Mutating a nanobody against a RidA family protein

The target is a RidA family protein: MPVTRFSPDGLQPHTPYEHVAVATGSRHIHVSGQIARLADGSPVAPGDLTGQVAQALRNTGRALAGADASFEDVVRLTFYVTNWSPEKIGPFMAGIESVVEELGLPWPLPPASLIGVDHLFEPDVLVELEATAISE

The starting nanobody, numbered sequentially along its chain, was: EVQLVESGGGLVQAGESLRLSCAASGSVSYFFYMGWYRQPPGKQREGVAAIDMIDKTEYAESVKGRFAISKANAKNTVYLQMNSLRPEDTAVYYCKVANFFGGYWGQGTQVTVSS

In silico complex, binder last:
């Protein structure tokens, strides 16, 4: 496997993501920020953070497949969520959980961040997802 | 602040069963880890069973097939069903839960298994 994921002692244990990913490979794959939009631009799950997280992950999977890659090649996930507050963690995580089997997400997830922002590009967009992958 | 309430411990005979429960409450109650540890007399605390947010379970080798962990998400409660108890299972049992703000331990409940 070109990507090894692990969580060393001394970092918070039991997290739903691994703290570290180490990858070897010549292909460095960068996926543009994905939001809950279909290919024709129509929105998915307006006002629904759970649904938008799920769709952003689906779109990321499609982008990875276009590069002959999958979530197994991902070394980094970064989620940007508008107007973040701690009570949104449940709906946010439910979005991820809803697509784990569908998309074959590594579990625990690859190294991940969640970053609160004021706005994203469009007012209806609640979450944007960036991903980086490395493959042979 | 997270508070944990453990219950279900007690004195039982070898071969009998007990069910432990641990209810978590507090201002931020999403937990990605819930589990049970135990501390036998004169020994270090050891992991017993764990369940994560996608219902994946892990068990210590010494309890596989006899103990079962489960959870009720709506109640933020984790359970440990302990069947076919042995004197070696005598210990203080602690629940542990974790969220993105830290790990939290119960006060412990005594389980004593007599021969």
């Amino acid at each position: 496997m070109p990507v090894t994921r692990f969580s060393p002692d001394g970092l918070q244990p039991h997290t739903p993501y691994e703290h570290v990913a180490v990858a070897t490979g010549s292909r460095h794959i960068h996926v543009s920020g994905q939001i809950a939009r279909l290919a024709d631009g129509s929105p998915v799950a307006p006002g629904d953070l759970t649904g938008q997280v799920a769709q952003a992950l689906r779109n990321t999977g499609r982008a990875l497949a276009g590069a002959d890659a999958s979530f197994e090649d991902v070394v980094r996930l970064t989620f940007y969520v508008t107007n973040w507050s701690p009570e949104k963690i449940g709906p946010f995580m439910a979005g991820i959980e809803s697509v784990v089997e569908e998309l074959g997400l590594p579990w625990p997830l690859p190294p991940a961040s969640l970053i609160g922002v004021d706005h994203l590009f469009e007012p209806d967009v609640l979450v944007e997802l960036e991903a980086t992958a490395i493959s042979e | 602040e997270v508070q944990l309430v453990e219950s279900g411990g007690g004195l039982v005979q070898a071969g009998e069963s007990l069910r432990l429960s641990c209810a978590a409450s507090g201002s931020v109650s999403y937990f990605f880890y819930m589990g049970w540890y135990r501390q036998p007399p004169g020994k270090q605390r050891e992991g017993v069973a764990a369940i994560d947010m996608i219902d994946k379970t892990e068990y210590a080798e010494s309890v596989k097939g006899r103990f079962a962990i489960s959870k009720a998400n709506a109640k933020n409660t984790v359970y440990l069903q302990m069947n076919s108890l042995r004197p070696e299972d005598t210990a203080v049992y602690y629940c542990k839960v974790a969220n993105f703000f830290g790990g939290y331990w119960g006060q412990g409940t005594q389980v004593t298994v007599s021969s």

Nothing was measured in the lab: the structures are computed, and each outcome was judged from the predicted interface.

Trial 1 applied Y33T/F100G to the starting design, which served as the reference. The nanobody's Y33, in CDR1, lay against target H14, while F100, in CDR3, nestled among target P16, Y17, I89 and M93. The mutant was a far poorer predicted binder, and no reliable complex emerged. Removing two rings probably left too little surface against the target, though their separate costs were unknown.

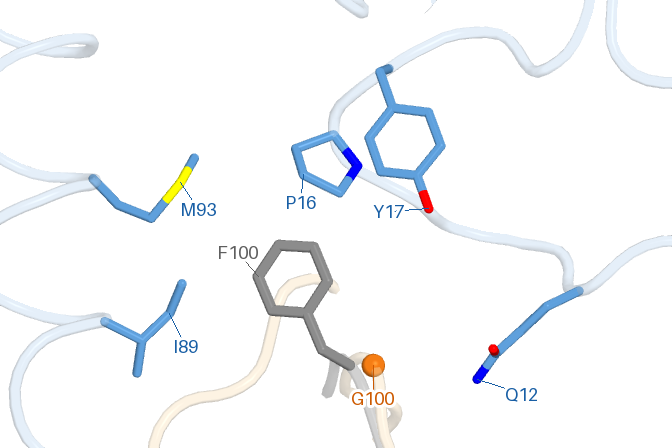
F100G near target P16, Y17, I89 and M93, with the old side chain gray, the new one orange and target residues blue. Only one of the repeated predictions is pictured each time, with dashes for its possible hydrogen bonds; some don't hold up in repeat predictions, and the text doesn't count them.

Trial 2 combined Y33D/I54P/K96V. Besides Y33 on target H14, this changed I54 in CDR2, which rested on target W107, and K96 in CDR3, which grazed target P13 and H14. The predicted loss was large, leaving no trustworthy placement of the nanobody. Aspartate lacks the tyrosine's flat face and proline restricts the backbone, so either could have contributed.

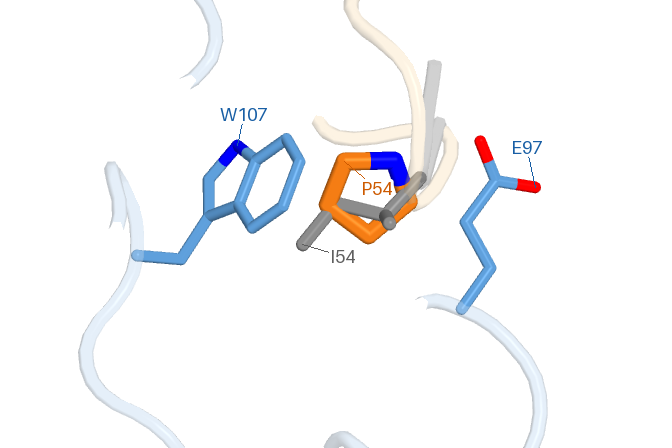
I54P beside target E97 and W107.

In trial 3, the mutations were Y30S/Y33R/K96R. The nanobody's Y30, in CDR1, leaned on target I89 and M93 and hydrogen-bonded to E97 in the same helix, while Y33 and K96 sat by target H14. The set was predicted to destabilize the complex severely, and its geometry became uncertain. K96R kept the positive charge, making the two lost tyrosines the likelier cause.

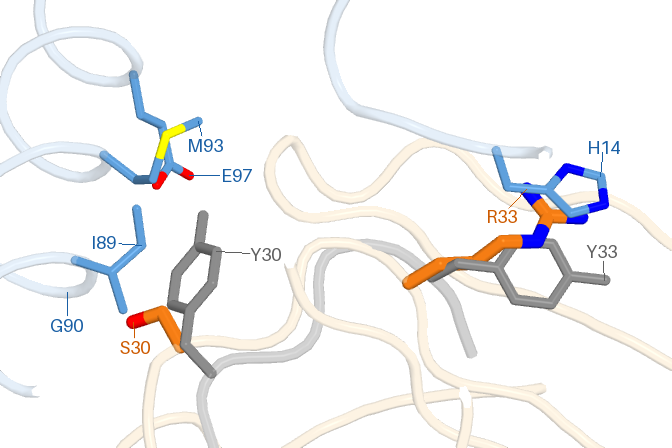
Y30S and Y33R with target H14, I89, M93 and E97.

Trial 4 introduced F32G/Y33L. These CDR1 neighbors covered a target loop, F32 along H14, T15 and P16, and Y33 at H14. The change was predicted to be very harmful, with no dependable binding arrangement. Leucine is hydrophobic but not flat, and glycine has no side chain, so the pair probably could not cover the loop as two rings had.

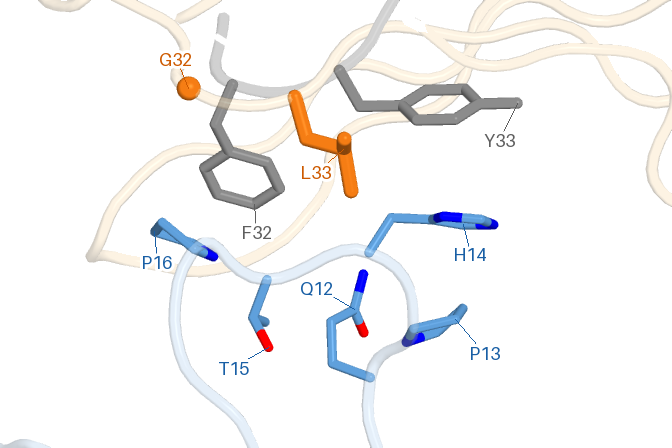
F32G and Y33L along the target loop from Q12 to P16.

Trial 5 tested Y30D/Y33F/F101W. Y30 had met target I89, M93 and E97, Y33 had met H14, and F101 in CDR3 had only brushed target P86. The combination was predicted to be harmless but no improvement, so the reference stayed. D30 kept only the I89 contact, F33 still lay on H14, W101 settled against P86 and I89, and the nanobody's Y37 gained a hydrogen bond to target H14. This suggested that the ring at 33 mattered more than its hydroxyl. Y30 was replaceable here, perhaps because the new contacts compensated.

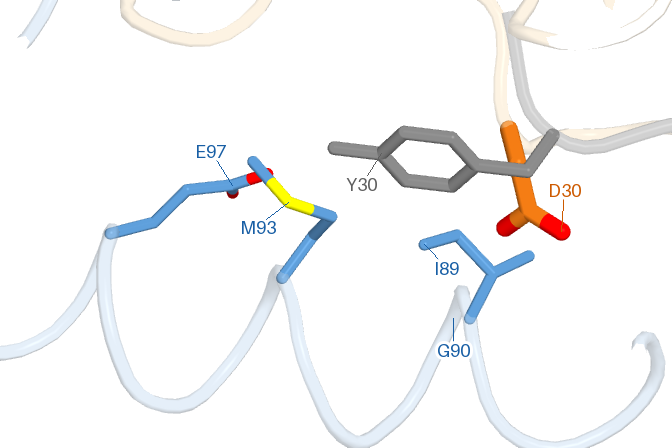
Y30D near target I89, G90, M93 and E97.

Trial 6 made the mutations Y30F/F32T/F100M. Y30 had bonded to target E97, F32 had lined H14 through P16, and F100 had bridged that loop and the helix carrying I89 and M93. A large predicted loss followed, and the nanobody could not be placed with confidence. Since a design without the Y30 hydrogen bond had held up in trial 5, losing the rings at 32 and 100 seemed the stronger explanation.

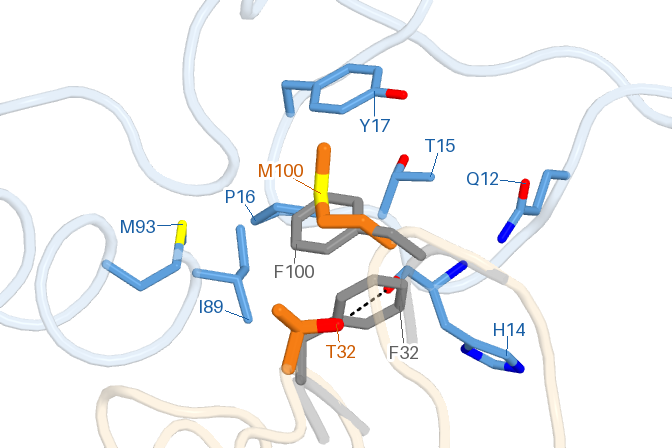
F100M and F32T with target H14, T15, P16, Y17, I89 and M93.

Trial 7 changed CDR2 with M53F/I54V. M53 had reached target P16, M93, E97 and W107, and I54 had rested on W107. This was a poorer predicted binder than the reference. F53 kept its contacts except the one with M93, and V54 still touched W107. A rigid ring may have fitted less well than flexible methionine, or the shorter valine may have covered less of the tryptophan.

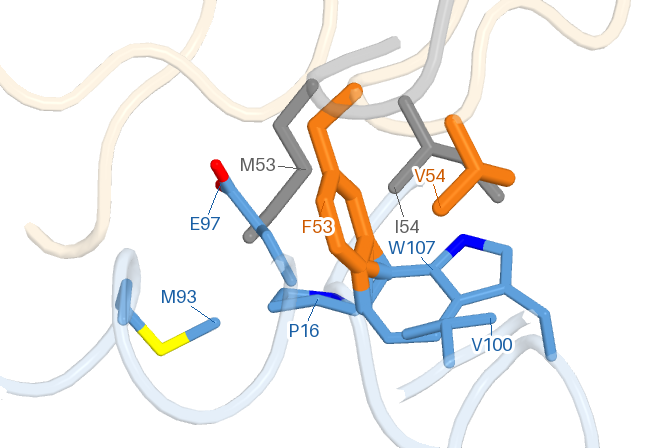
M53F and I54V near target P16, M93, E97 and W107.

Trial 8 paired M53A/K96Q, replacing the methionine that met target P16, M93, E97 and W107 and the lysine that skimmed P13 and H14. The pair was predicted to stabilize the complex and became the reference. A53 only grazed E97 and W107, Q96 only grazed H14, and the nanobody's D52 lost its hydrogen bond to target W107. These reduced contacts did not explain the gain. Position 53 may have been crowded, which would also fit the result with phenylalanine.

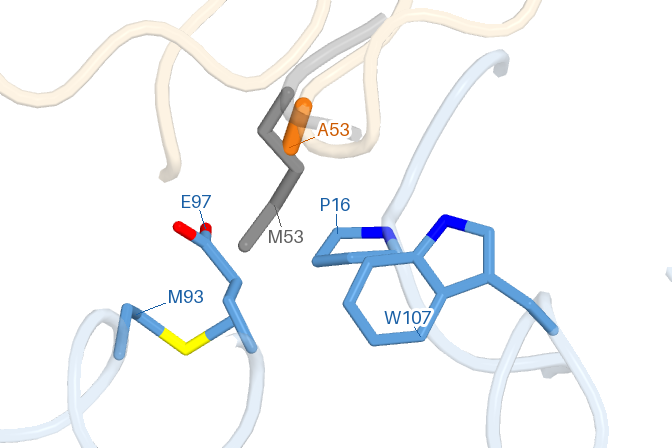
M53A with target P16, M93, E97 and W107.

In trial 9, D52A/G102L altered two lightly engaged residues, D52 in CDR2 near target W107 and G102 in CDR3 near target Q12. The predicted effect was severely harmful, and no credible complex formed in the model. Such faint contacts hardly accounted for this. Aspartate can brace a loop through hydrogen bonds and glycine allows tight turns, so either mutation may have disturbed a loop's shape.

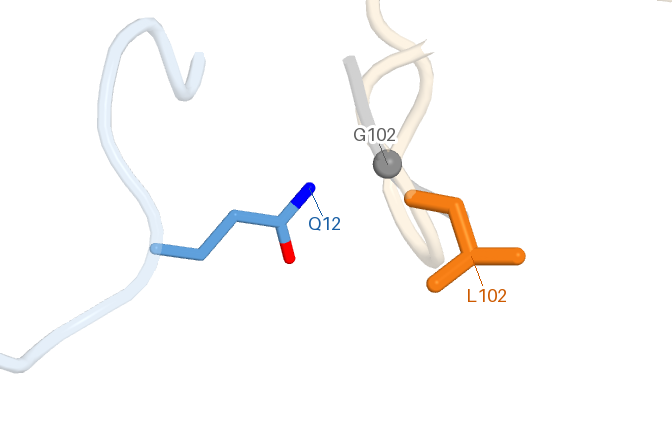
G102L beside target Q12.

Trial 10 brought in V28D/A53S/D55N. Neither V28 in CDR1 nor D55 in CDR2 had a steady contact with the target, and A53 sat just within reach of target E97 and W107. The result was a better predicted binder, and all three mutations were carried into the new reference. S53 hydrogen-bonded to E97, while D28 and N55 still made no lasting contact. Serine offers a carboxylate a hydroxyl while adding little bulk, a plausible source of the gain, although the other two mutations could have acted indirectly.

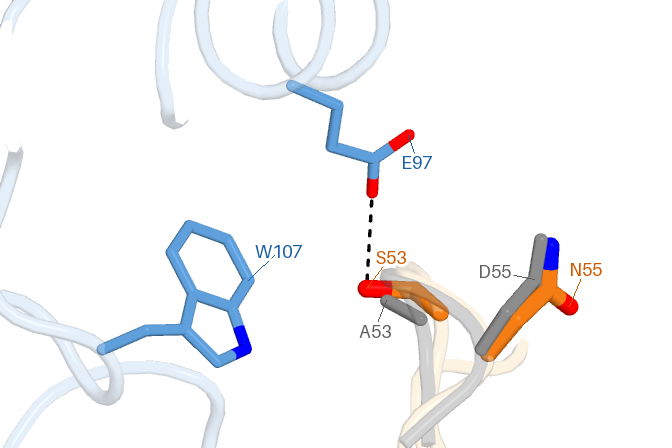
A53S and D55N near target E97 and W107.

Trial 11 tried Q96K/F101V in CDR3. In the reference, Q96 brushed target H14 and F101 now rested on target I89. Predicted binding was essentially unchanged, and the mutations were not kept. K96 grazed P13 and H14, while V101 left I89 and only skimmed Q12. Unless the effects canceled, neither position mattered much, which pointed tentatively to M53A as the useful part of trial 8.

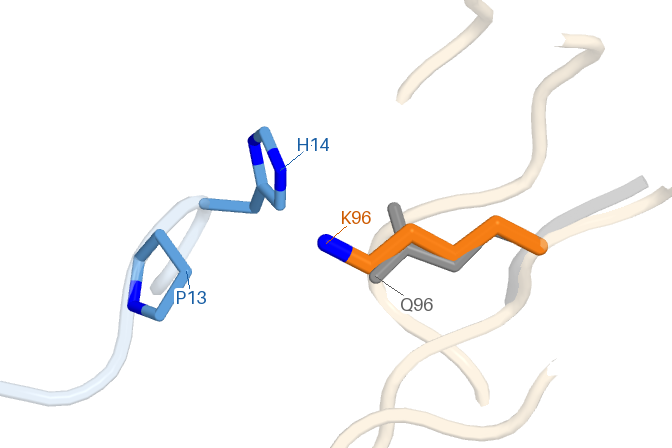
Q96K beside target P13 and H14.

Trial 12 combined K56R/F101V. K56, in CDR2, had lain at the edge of target W107, and F101 on target I89. This pair was predicted to be neutral, leaving the reference in place. R56 lightly touched V100 and W107 of the target, and V101 again grazed Q12. Arginine preserved the charge at a peripheral site, and the ring at 101 again appeared dispensable.

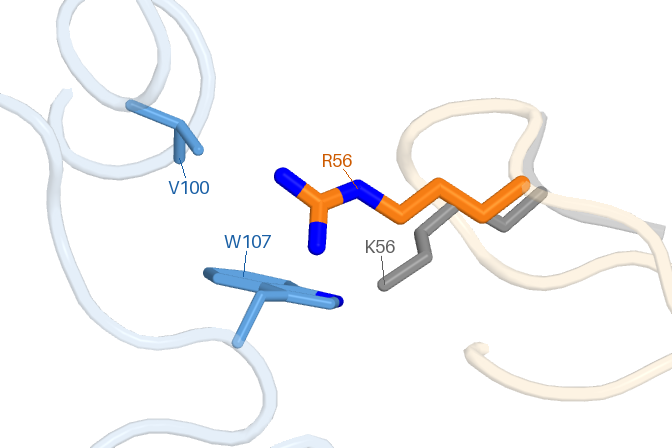
K56R near target V100 and W107.

Trial 13 applied Y33G/I54L/F101L. Y33 had covered target H14, I54 now lay against both E97 and W107, and F101 had touched I89. The mutations were predicted to destabilize the complex greatly. The nanobody shifted, with G33 scarcely reaching H14, L54 keeping only W107, and L101 moving onto target W84 and P86. Its F32 picked up target W107 and its Y37 packed against and hydrogen-bonded to H14, but N99 lost its backbone hydrogen bond to target Q12 and F100 lost I89. The gap left by Y33 may have let the interface slide, and the new contacts apparently did not make up for it.

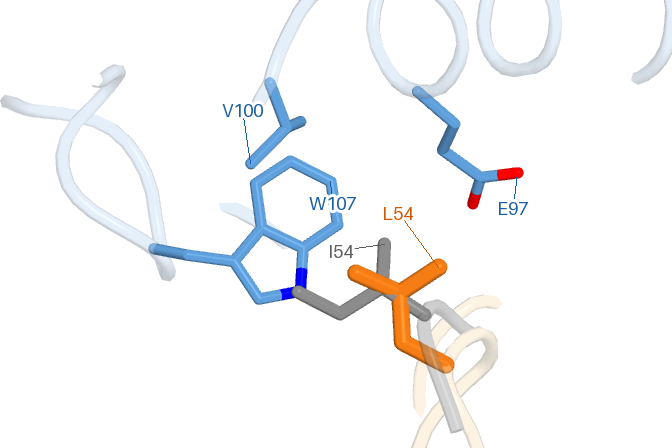
I54L with target E97, V100 and W107.

Trial 14 used Y30W/F32L/F100Y. Y30 had engaged target I89, M93 and E97, F32 the stretch from H14 to P16, and F100 the pocket of P16, Y17, I89 and M93. This mutant was a much poorer predicted binder, without a convincing position on the target. Although the substitutions looked conservative, tryptophan added bulk, leucine removed a ring, and tyrosine brought a hydroxyl to a largely nonpolar site. Shape probably mattered as well as hydrophobicity.

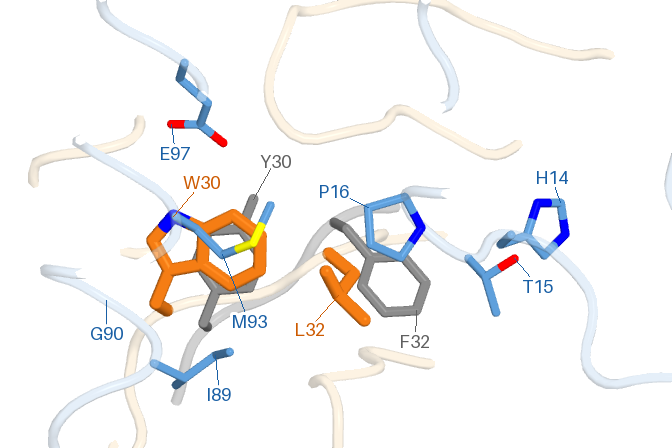
Y30W and F32L with target H14, T15, P16, I89, M93 and E97.

In trial 15, F32A/I54W replaced the ring lying along target H14, T15 and P16 and the isoleucine against E97 and W107. The predicted loss was again large, and the complex could not be modelled reliably. Alanine probably left the target loop uncovered, while tryptophan may have been too large for the space beside W107.

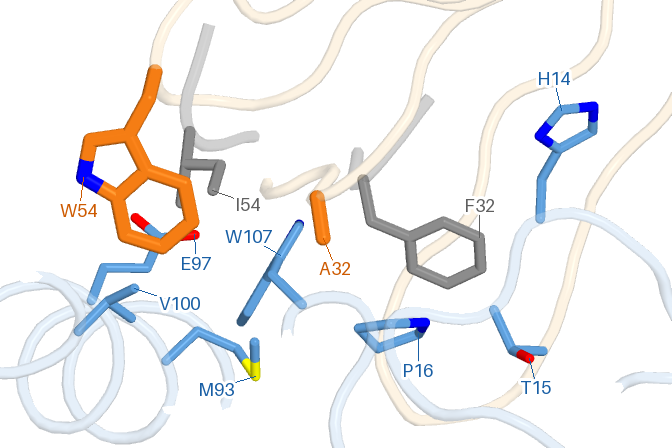
F32A and I54W near target H14, T15, P16, E97 and W107.

Trial 16 tested Y33G/N55G/G103E. Y33 had lain on target H14, N55 had no steady partner, and G103 in CDR3 had grazed target Q12. The combination was predicted to be harmful, though less so than trial 13. G33 and G55 made no lasting contact, E103 brushed P13 and H14, and the nanobody's F100 lost target M93. The missing ring at 33 was a likely contributor, as in the other designs that lacked it.

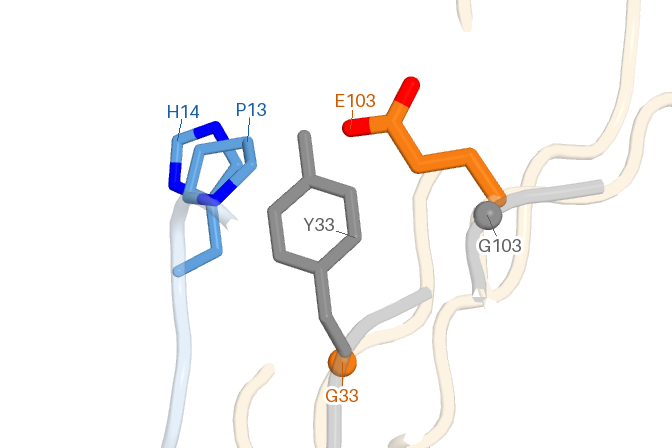
G103E and Y33G beside target P13 and H14.

The best design overall came from trial 10 and carried V28D/M53S/D55N/K96Q. It was a far better predicted binder than the start, with moderate confidence in its modelled interface.

Its sequence was: EVQLVESGGGLVQAGESLRLSCAASGSDSYFFYMGWYRQPPGKQREGVAAIDSINKTEYAESVKGRFAISKANAKNTVYLQMNSLRPEDTAVYYCQVANFFGGYWGQGTQVTVSS

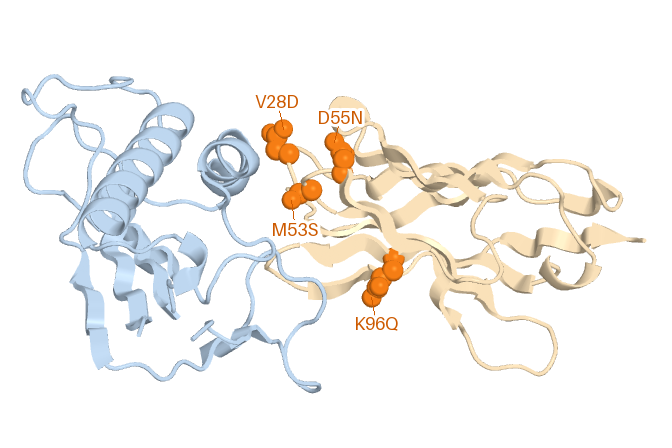
The whole final complex, with the target pale blue, the nanobody pale orange and the side chains that differ from the start as orange spheres.

Against this target, the predictions favored aromatic rings covering the loop from H14 to Y17 and the helix face at I89 and M93. On the nanobody, that meant phenylalanine at 32 and 100 and tyrosine or phenylalanine at 33, alongside the N99 backbone hydrogen bond to target Q12. Near target E97 and W107, they favored a small residue at 53, best of all a serine bonding to E97, next to isoleucine at 54. Y30 added packing and another bond to E97, but was replaceable in one combination. Nanobody positions 56, 96 and 101 tolerated some substitutions.

The predictions argued against removing the ring at 32 or 33, replacing F100 or I54, putting a bulky ring at 53, or changing D52 and G102 together. Because every trial combined mutations, these preferences were inferences from patterns across designs.